Scientist: The target is UPF0235 protein H3C57_05075, from Gammaproteobacteria.

Target sequence: MAARPELLCGRWENDCLVLPVRVRARTRRLELGAPRAGRLQLSLTAPPLDGRANAQAQELLADHFGVNASRISLVQGASSRDKLFRIDAPSRLPPQLLQA

Starting binder: SEFDGLSDAETRRVLAQLLRYEQGVDSEEDARFDRLHQEFKAAARAGDHRQAAEAALRAVEFLEQSDDLEFHYFADVYRLVYRYFLRLARAQQ

A model of the two together, with the target as the first chain:
Amino acid sequence: MAARPELLCGRWENDCLVLPVRVRARTRRLELGAPRAGRLQLSLTAPPLDGRANAQAQELLADHFGVNASRISLVQGASSRDKLFRIDAPSRLPPQLLQA
Amino acid sequence: SEFDGLSDAETRRVLAQLLRYEQGVDSEEDARFDRLHQEFKAAARAGDHRQAAEAALRAVEFLEQSDDLEFHYFADVYRLVYRYFLRLARAQQ
């Protein structure tokens, strides 16, 4: 059997990845960055106050984890830079999450 | 600015969004904004319009000096709520 790779942040609950992130809104480009202080760093171009950043974060994670955005739920932090996402059965893991 | 010309109803919607916002702190700059943000929230929630306007102005003055685009966005938001609370404070006198 293949073991899951060691992650720099986040944890598995069955087939779901529970992933803490830190978002920064109104950046110059949409980007998935390296973890810092136990949180995967997301740079978002959307503004922070009206839900558009949350939707953009879901789409960015969907792209990088190889799932449809509908498989990603925001569990905590709708109005916070610090968010917790749940990703159902990701088909791949971005290299930013993996040990160097 | 995208916050110019808003109606009072639109301004109250932005204010409600601002009052729900919680900032994560990565830096000394974040910590200073968080303190100003909490001071504003406390005054606004207490119904102290003059103090809310003063707190909003302090936030504007701090945020507009940064290179951070998110901080510049919040400077625009705080400028909107500053004008709103200043008008309310003057109407009470």
């Amino acid at each position: 059997m293949a073991a899951r790779p060691e992650l720099l942040c986040g944890r598995w609950e069955n087939d779901c990845l529970v992933l803490p992130v830190r978002v920064r809104a109104r950046t110059r480009r949409l980007e998935l960055g390296a973890p810092r202080a136990g949180r995967l760093q997301l740079s978002l171009t959307a503004p922070p106050l009206d839900g558009r950043a949350n939707a953009q974060a879901q789409e960015l994670l969907a792209d990088h984890f190889g799932v449809n955005a509908s498989r990603i739920s925001l569990v905590q932090g709708a109005s916070s830079r610090d968010k917790l996402f749940r990703i159902d059965a990701p088909s791949r893991l971005p290299p930013q999450l993996l040990q160097a | 600015s995208e916050f110019d010309g808003l109606s009072d109803a639109e301004t109250r919607r932005v204010l409600a969004q601002l009052l729900r916002y919680e900032q994560g702190v990565d830096s000394e700059e974040d910590a200073r904004f968080d303190r100003l943000h909490q001071e504003f929230k406390a005054a606004a929630r207490a119904g102290d319009h003059r103090q809310a306007a003063e707190a909003a102005l302090r936030a504007v003055e701090f945020l507009e000096q940064s290179d951070d685009l998110e901080f510049h966005y919040f400077a625009d938001v705080y400028r909107l709520v500053y004008r709103y609370f200043l008008r309310l404070a003057r109407a009470q006198q």

Colleague: All structures and outcomes here are computed predictions, not measurements.

Scientist: The first candidate combines E2R and L69I. Binder E2, in a loop, forms a salt bridge with target R26, and L69, in helix 4, rests against the same arginine. What happens?

Colleague: It comes out far behind the starting design in the prediction. I69 still meets R26, but R2 loses the salt bridge and sits near target R52. Charge repulsion is a plausible cause, though the two mutations aren't separated.

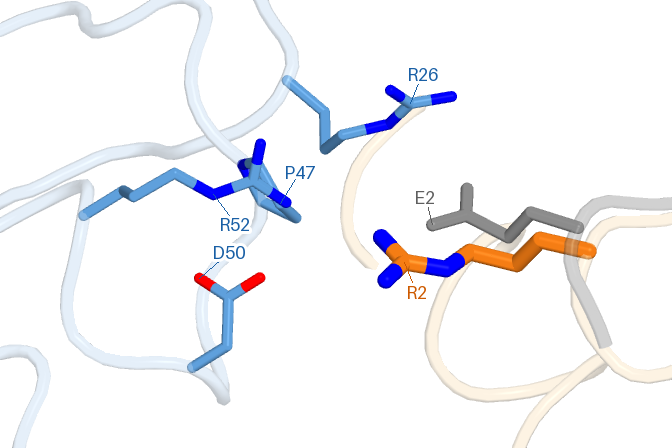
E2R near target R26, P47, D50 and R52, with the old side chain in gray, the new one in orange and target residues in blue. In every panel, a dashed line is a polar contact in that particular model; the description keeps to bonds found in a majority of the models.

Scientist: What about L18G? That helix 1 leucine only grazes target L49.

Colleague: The prediction puts it behind the parent, the best design so far. Glycine also grazes L49, and binder E22 gains a backbone hydrogen bond to target S80. The contacts don't explain the drop; glycine may weaken the helix.

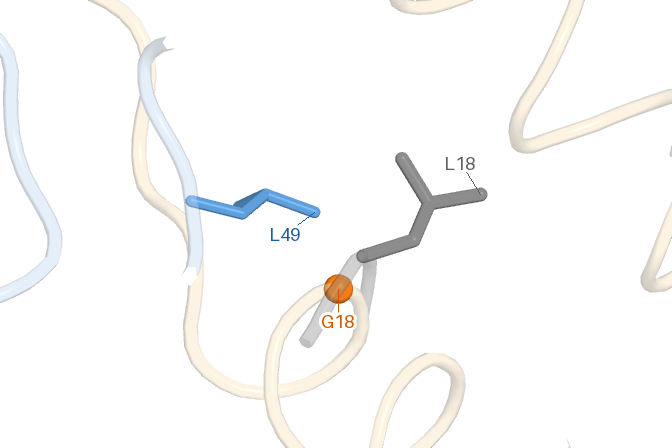
L18G beside target L49.

Scientist: And L69G, replacing the leucine that lies against target R26?

Colleague: This one comes out ahead in the prediction and becomes the parent. Glycine hardly reaches R26. Perhaps removing a bulky, greasy side chain gives the arginine room.

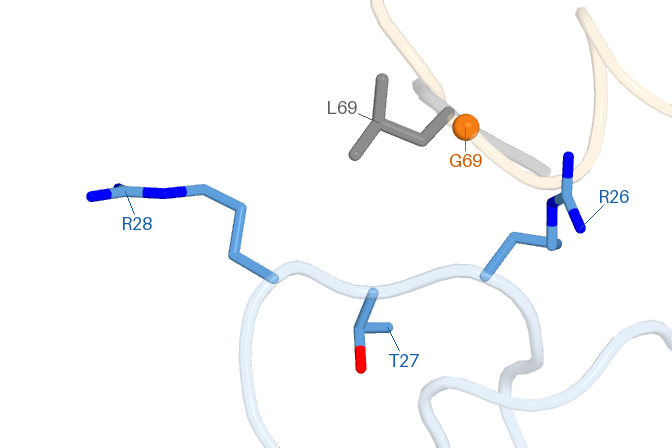
L69G with target R26, T27 and R28.

Scientist: Take E22K with Y73K. Binder E22, in a loop, makes backbone-to-backbone hydrogen bonds with target S79 and R81 and touches S80. Y73, in helix 4, lies against target R26, P47, P48 and L49.

Colleague: The pair falls far behind in the prediction, and the model finds no reliable placement for the binder. Losing the aromatic ring could be responsible, as could bringing lysines to an arginine-rich surface.

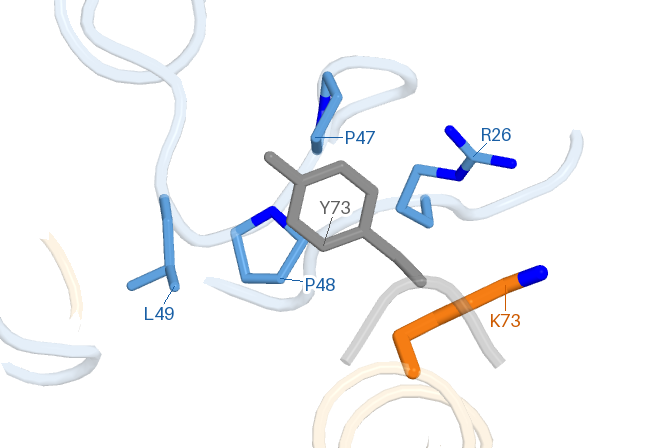
Y73K with target R26, P47, P48 and L49.

Scientist: How do R20A and D26M fare? Binder R20, in helix 1, brushes target S79, while loop residue D26 forms salt bridges with target R22 and R36.

Colleague: They come out well behind the parent in the prediction. A20 still brushes S79. M26 leans on R22 without any salt bridge, and binder G24 loses its backbone hydrogen bond to target R81. I suspect the missing charge, but both positions changed.

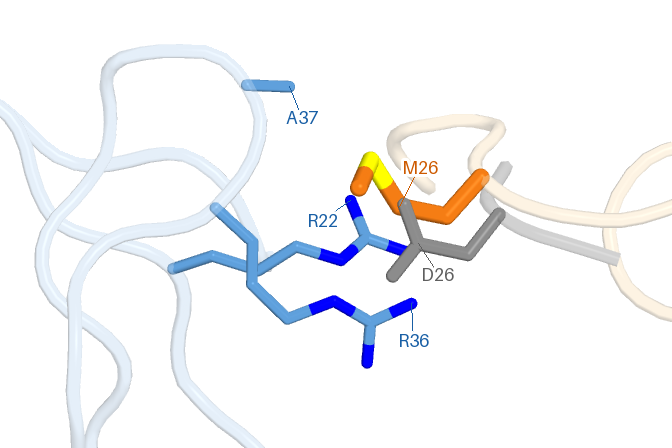
D26M with target R22, R36 and A37.

Scientist: Suppose that same aspartate, paired with target R22 and R36, becomes glutamate: D26E.

Colleague: The prediction has it level with the parent, which stays. Glutamate keeps those salt bridges and reaches target R24 too, while binder G24 loses its bond to R81. Either acid seems to serve.

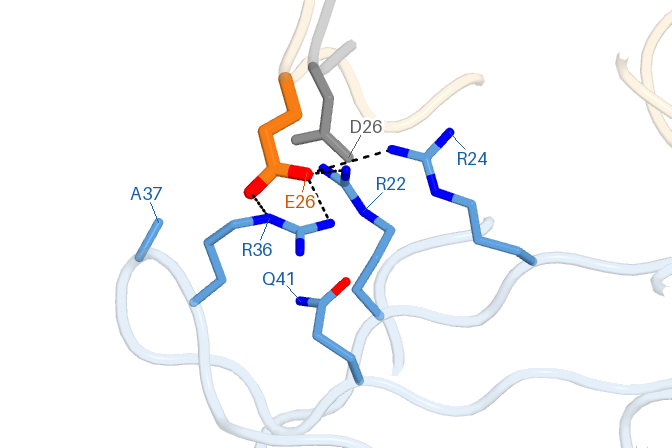
D26E with target R22, R24, R36, A37 and Q41.

Scientist: Next are L18F and V25F. Binder L18 has only a glancing contact with target L49, as does loop residue V25 with target R22.

Colleague: That candidate lands behind in the prediction. F18 settles against L49 and F25 makes a backbone hydrogen bond to R22. However, binder Q17 loses its contacts with target L49 and D50, and G24 its bond to R81. The added bulk may displace existing contacts.

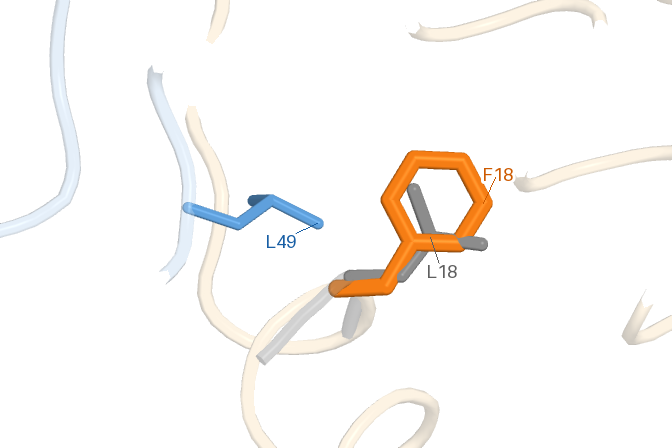
L18F beside target L49.

Scientist: What does R20A do alone, given the arginine's faint contact with target S79?

Colleague: It comes out about even in the prediction, so it isn't kept. Alanine has the same faint contact. That points to D26M as the main cause of the large drop when they were combined.

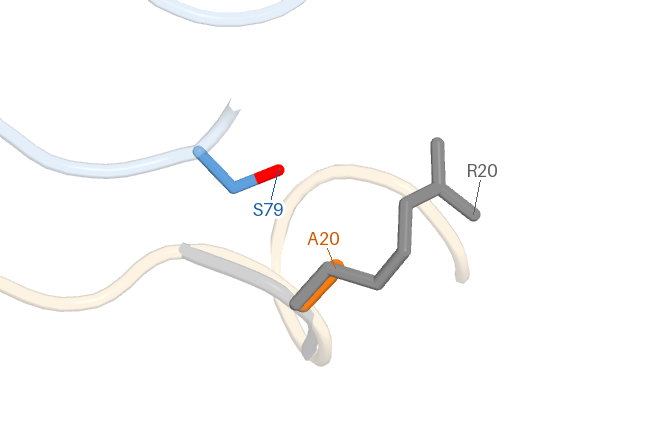
R20A beside target S79.

Scientist: Now D26I with E70Q. Binder D26 pairs with target R22 and R36. E70, in helix 4, touches target A25, hydrogen-bonds to its backbone and forms a salt bridge with R81.

Colleague: In the prediction, this ends up behind the parent. I26 merely rests on R22. Q70 keeps the A25 bond and touches P48, but neither new residue makes a salt bridge. Binder E2 also loses a salt bridge with target R52, and G24 its bond to R81. Neutralizing acids probably hurts, though their shares are unclear.

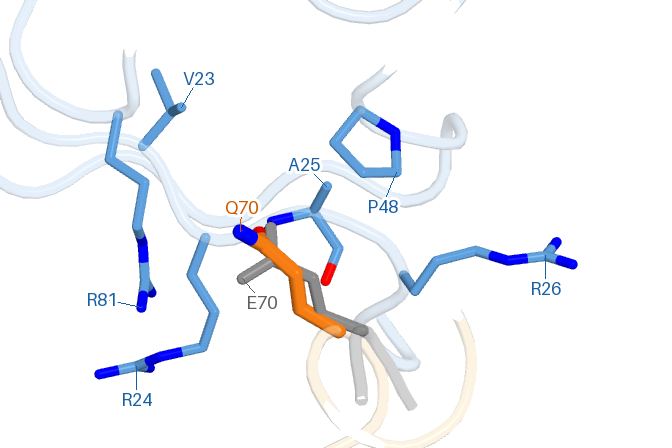
E70Q with target V23, R24, A25, R26, P48 and R81.

Scientist: And E22D? The binder's glutamate touches target S80 and bonds backbone to backbone with S79 and R81.

Colleague: Predicted binding is essentially unchanged, and the parent stands. Aspartate preserves the backbone pairing and adds a backbone hydrogen bond to S80. Side-chain length probably matters little when the main chain does the bonding.

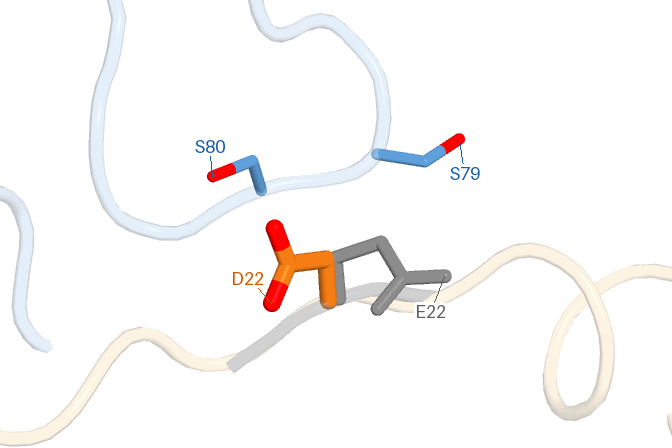
E22D with target S79 and S80.

Scientist: What about G24D? This binder loop glycine makes a backbone hydrogen bond to target R81.

Colleague: It comes out a long way behind in the prediction. D24 gains a salt bridge and backbone bond with target R22, plus hydrogen bonds to S80 and the D82 backbone. Yet it presses against D82, another acid, while binder E22 loses its S80 contact and D26 its R36 salt bridge. Repulsion, or a loop shape that needs glycine, may outweigh the gains.

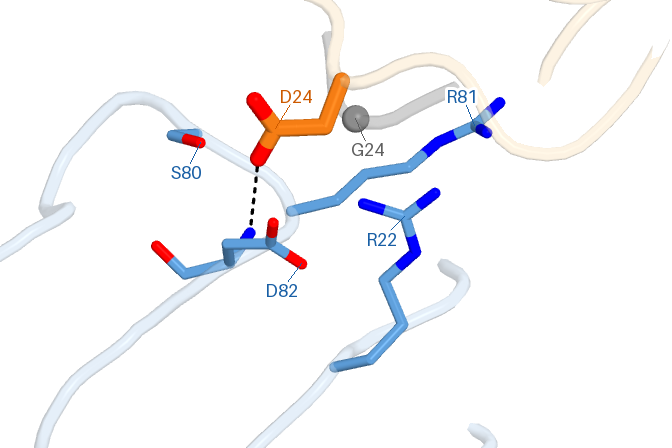
G24D with target R22, S80, R81 and D82.

Scientist: Consider Q23V with F33E. Binder Q23, in the loop, lies against target R81; F33, in helix 2, has no consistent contact with the target.

Colleague: Together they move ahead in the prediction, giving a new parent. E33 forms a salt bridge with R81, and binder V23 a backbone hydrogen bond to target R22. Binder Y21 gains a hydrogen bond to R81 and E70 a contact with R24, while the E2–R52 and D26–R22 salt bridges and the G24–R81 bond go. An added acid beside arginine plausibly helps, but neither mutation is tested alone.

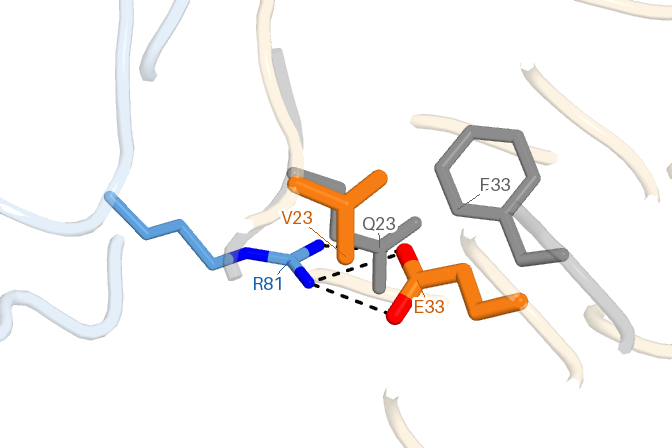
Q23V and F33E with target R81.

Scientist: Then Y21F and F71L? Binder Y21, in the loop, touches target L49 and S79 and hydrogen-bonds to R81. F71, in helix 4, makes no lasting target contact.

Colleague: The prediction places this candidate ahead, and both mutations carry forward. F21 lies against L49 and R81, L71 just reaches R81, and binder V23 switches its backbone bond from R22 to R81. The ring may fit better without its hydroxyl, though F71L could also contribute.

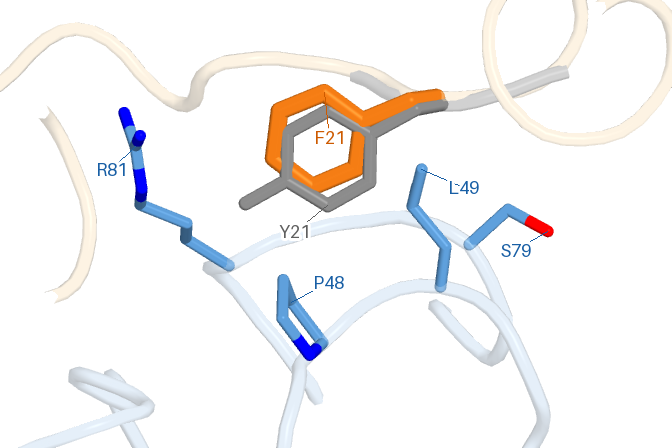
Y21F with target P48, L49, S79 and R81.

Scientist: How about V23Y with G24E? In the parent, these binder residues make backbone hydrogen bonds to target R81 and R22, respectively.

Colleague: They come out behind in the prediction. Y23 rests on R81 without the bond, and E24 keeps its R22 bond but crowds target D82. Binder D30 gains a salt bridge with R81, yet F21 shifts from R81 toward S79 and S80, and E22 loses its R81 backbone pairing. As with G24D, an acid beside D82 is a likely problem, although tyrosine may share the blame.

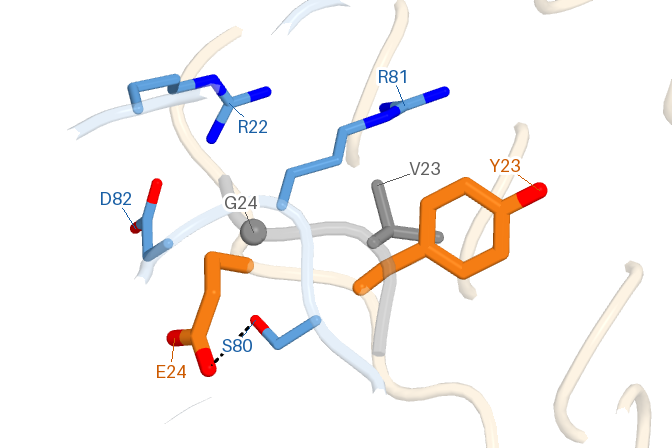
G24E and V23Y with target R22, S80, R81 and D82.

Scientist: Take Q17F and E70G. Binder Q17, in helix 1, touches target L49 and D50. E70 lies against target A25 and R81, with its hydrogen bond to the former and salt bridge to the latter.

Colleague: This pair trails the parent in the prediction. F17 meets P48 and L49, while G70 only skims A25 and R26. Binder F21 and Y73 lose L49, and V23 loses its R81 bond. Removing the glutamate's polar bonds could explain it, but so could the new ring disturbing its neighbours.

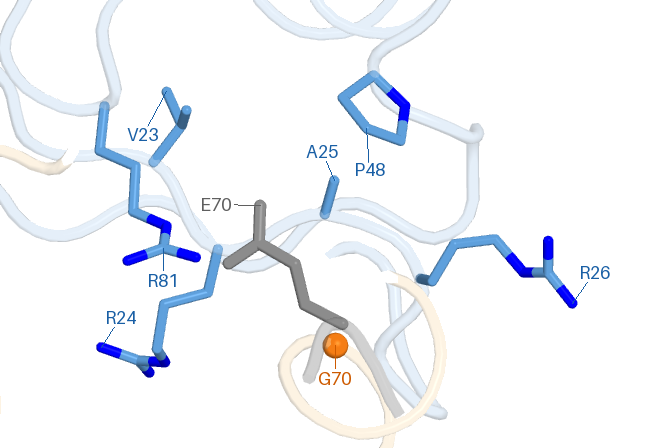
E70G with target V23, R24, A25, R26, P48 and R81.

Scientist: And R20Q with E70L? Binder R20 brushes target S79, and E70 links the target's A25 backbone with R81.

Colleague: The prediction leaves it far behind. Q20 still brushes S79. L70 touches target R24, A25, P48 and R81 but cannot make the glutamate's bonds, and binder V23 swaps its bond from R81 to R22. Since R20A made little difference earlier, leucine is the likelier cause: it covers polar groups without satisfying them.

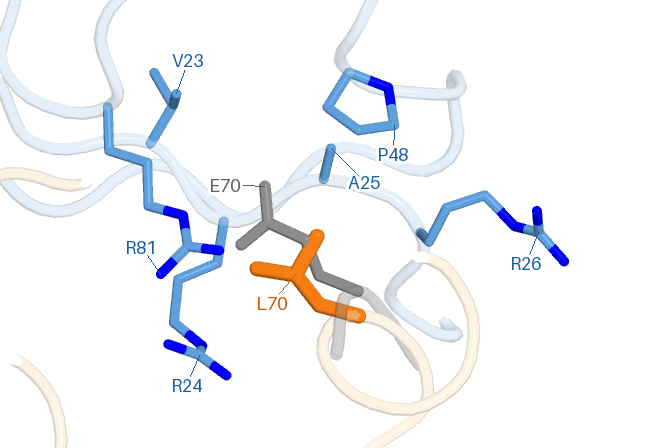
E70L with target V23, R24, A25, R26, P48 and R81.

Scientist: What of E2D with E70A? Binder E2 pairs with target R26, and E70 bonds to A25 and R81.

Colleague: Behind the parent, in the prediction. D2 keeps the salt bridge, but A70 scarcely reaches A25 and R26. Binder Y73 loses L49, and V23 again trades R81 for R22. Every candidate replacing E70 has fallen behind, which suggests the glutamate matters, though each carried another mutation.

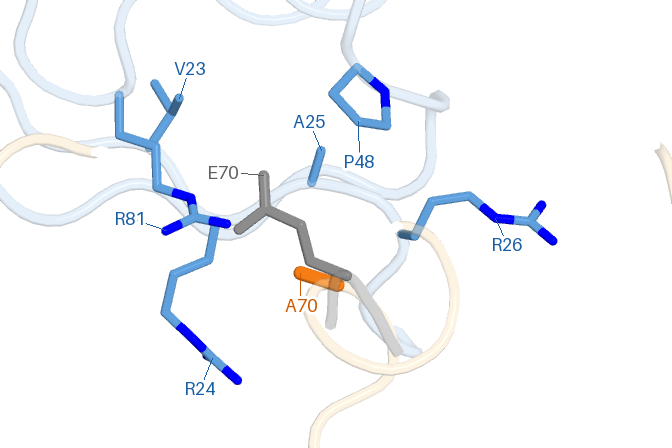
E70A with target V23, R24, A25, R26, P48 and R81.

Scientist: And F74W? That helix 4 phenylalanine sits against target P48 and L49.

Colleague: It comes out roughly tied in the prediction and isn't adopted. Tryptophan covers the same residues. Binder F3 gains contact with L49 and Q17 hydrogen-bonds to target D50, but F21 and V77 lose L49 and E2 loses its R26 salt bridge. The gains and losses seem to cancel.

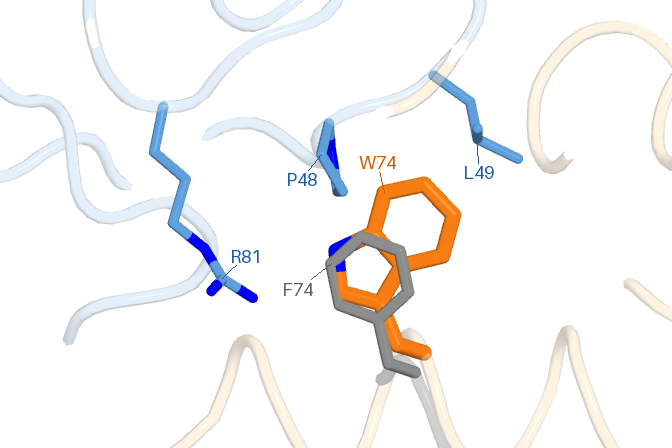
F74W with target P48, L49 and R81.

Scientist: Which design is best overall?

Colleague: The one carrying Y21F, Q23V, F33E, L69G and F71L. It comes out far ahead of the starting design in the prediction, with a confidently modelled interface.

Final binder: SEFDGLSDAETRRVLAQLLRFEVGVDSEEDAREDRLHQEFKAAARAGDHRQAAEAALRAVEFLEQSDDGELHYFADVYRLVYRYFLRLARAQQ

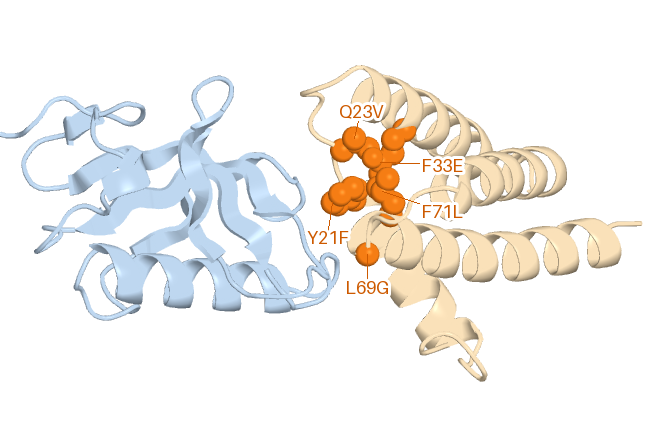
The whole final complex, with the target in pale blue, the binder in pale orange and the side chains that differ from the start as orange spheres.

Scientist: So what does this target want from a binder?

Colleague: The predictions favor acids facing its arginines. Binder E2 pairs with target R26, D30 with R22, D26 with R36, and E33 and E70 with R81. Either acid suits position 26, while glutamate at 70 also bonds to the target's A25 backbone.

They also favor nonpolar cover for the target's P47, P48 and L49 loop, supplied by binder F21, Y73, F74 and V77, with Q17 alongside. Tryptophan at 74 offers no net gain. Binder residues 22 to 24 bond through their backbone to target S79, R81 and R22, and glycine is the preferred residue among those tried at both 24 and 69.

The predictions argue against an acid beside target D82, glycine at binder position 18, and neutral replacements for D26 or E70. Less certainly, they discourage positive charges at 2, 22 and 73, and bulky additions that displace existing contacts.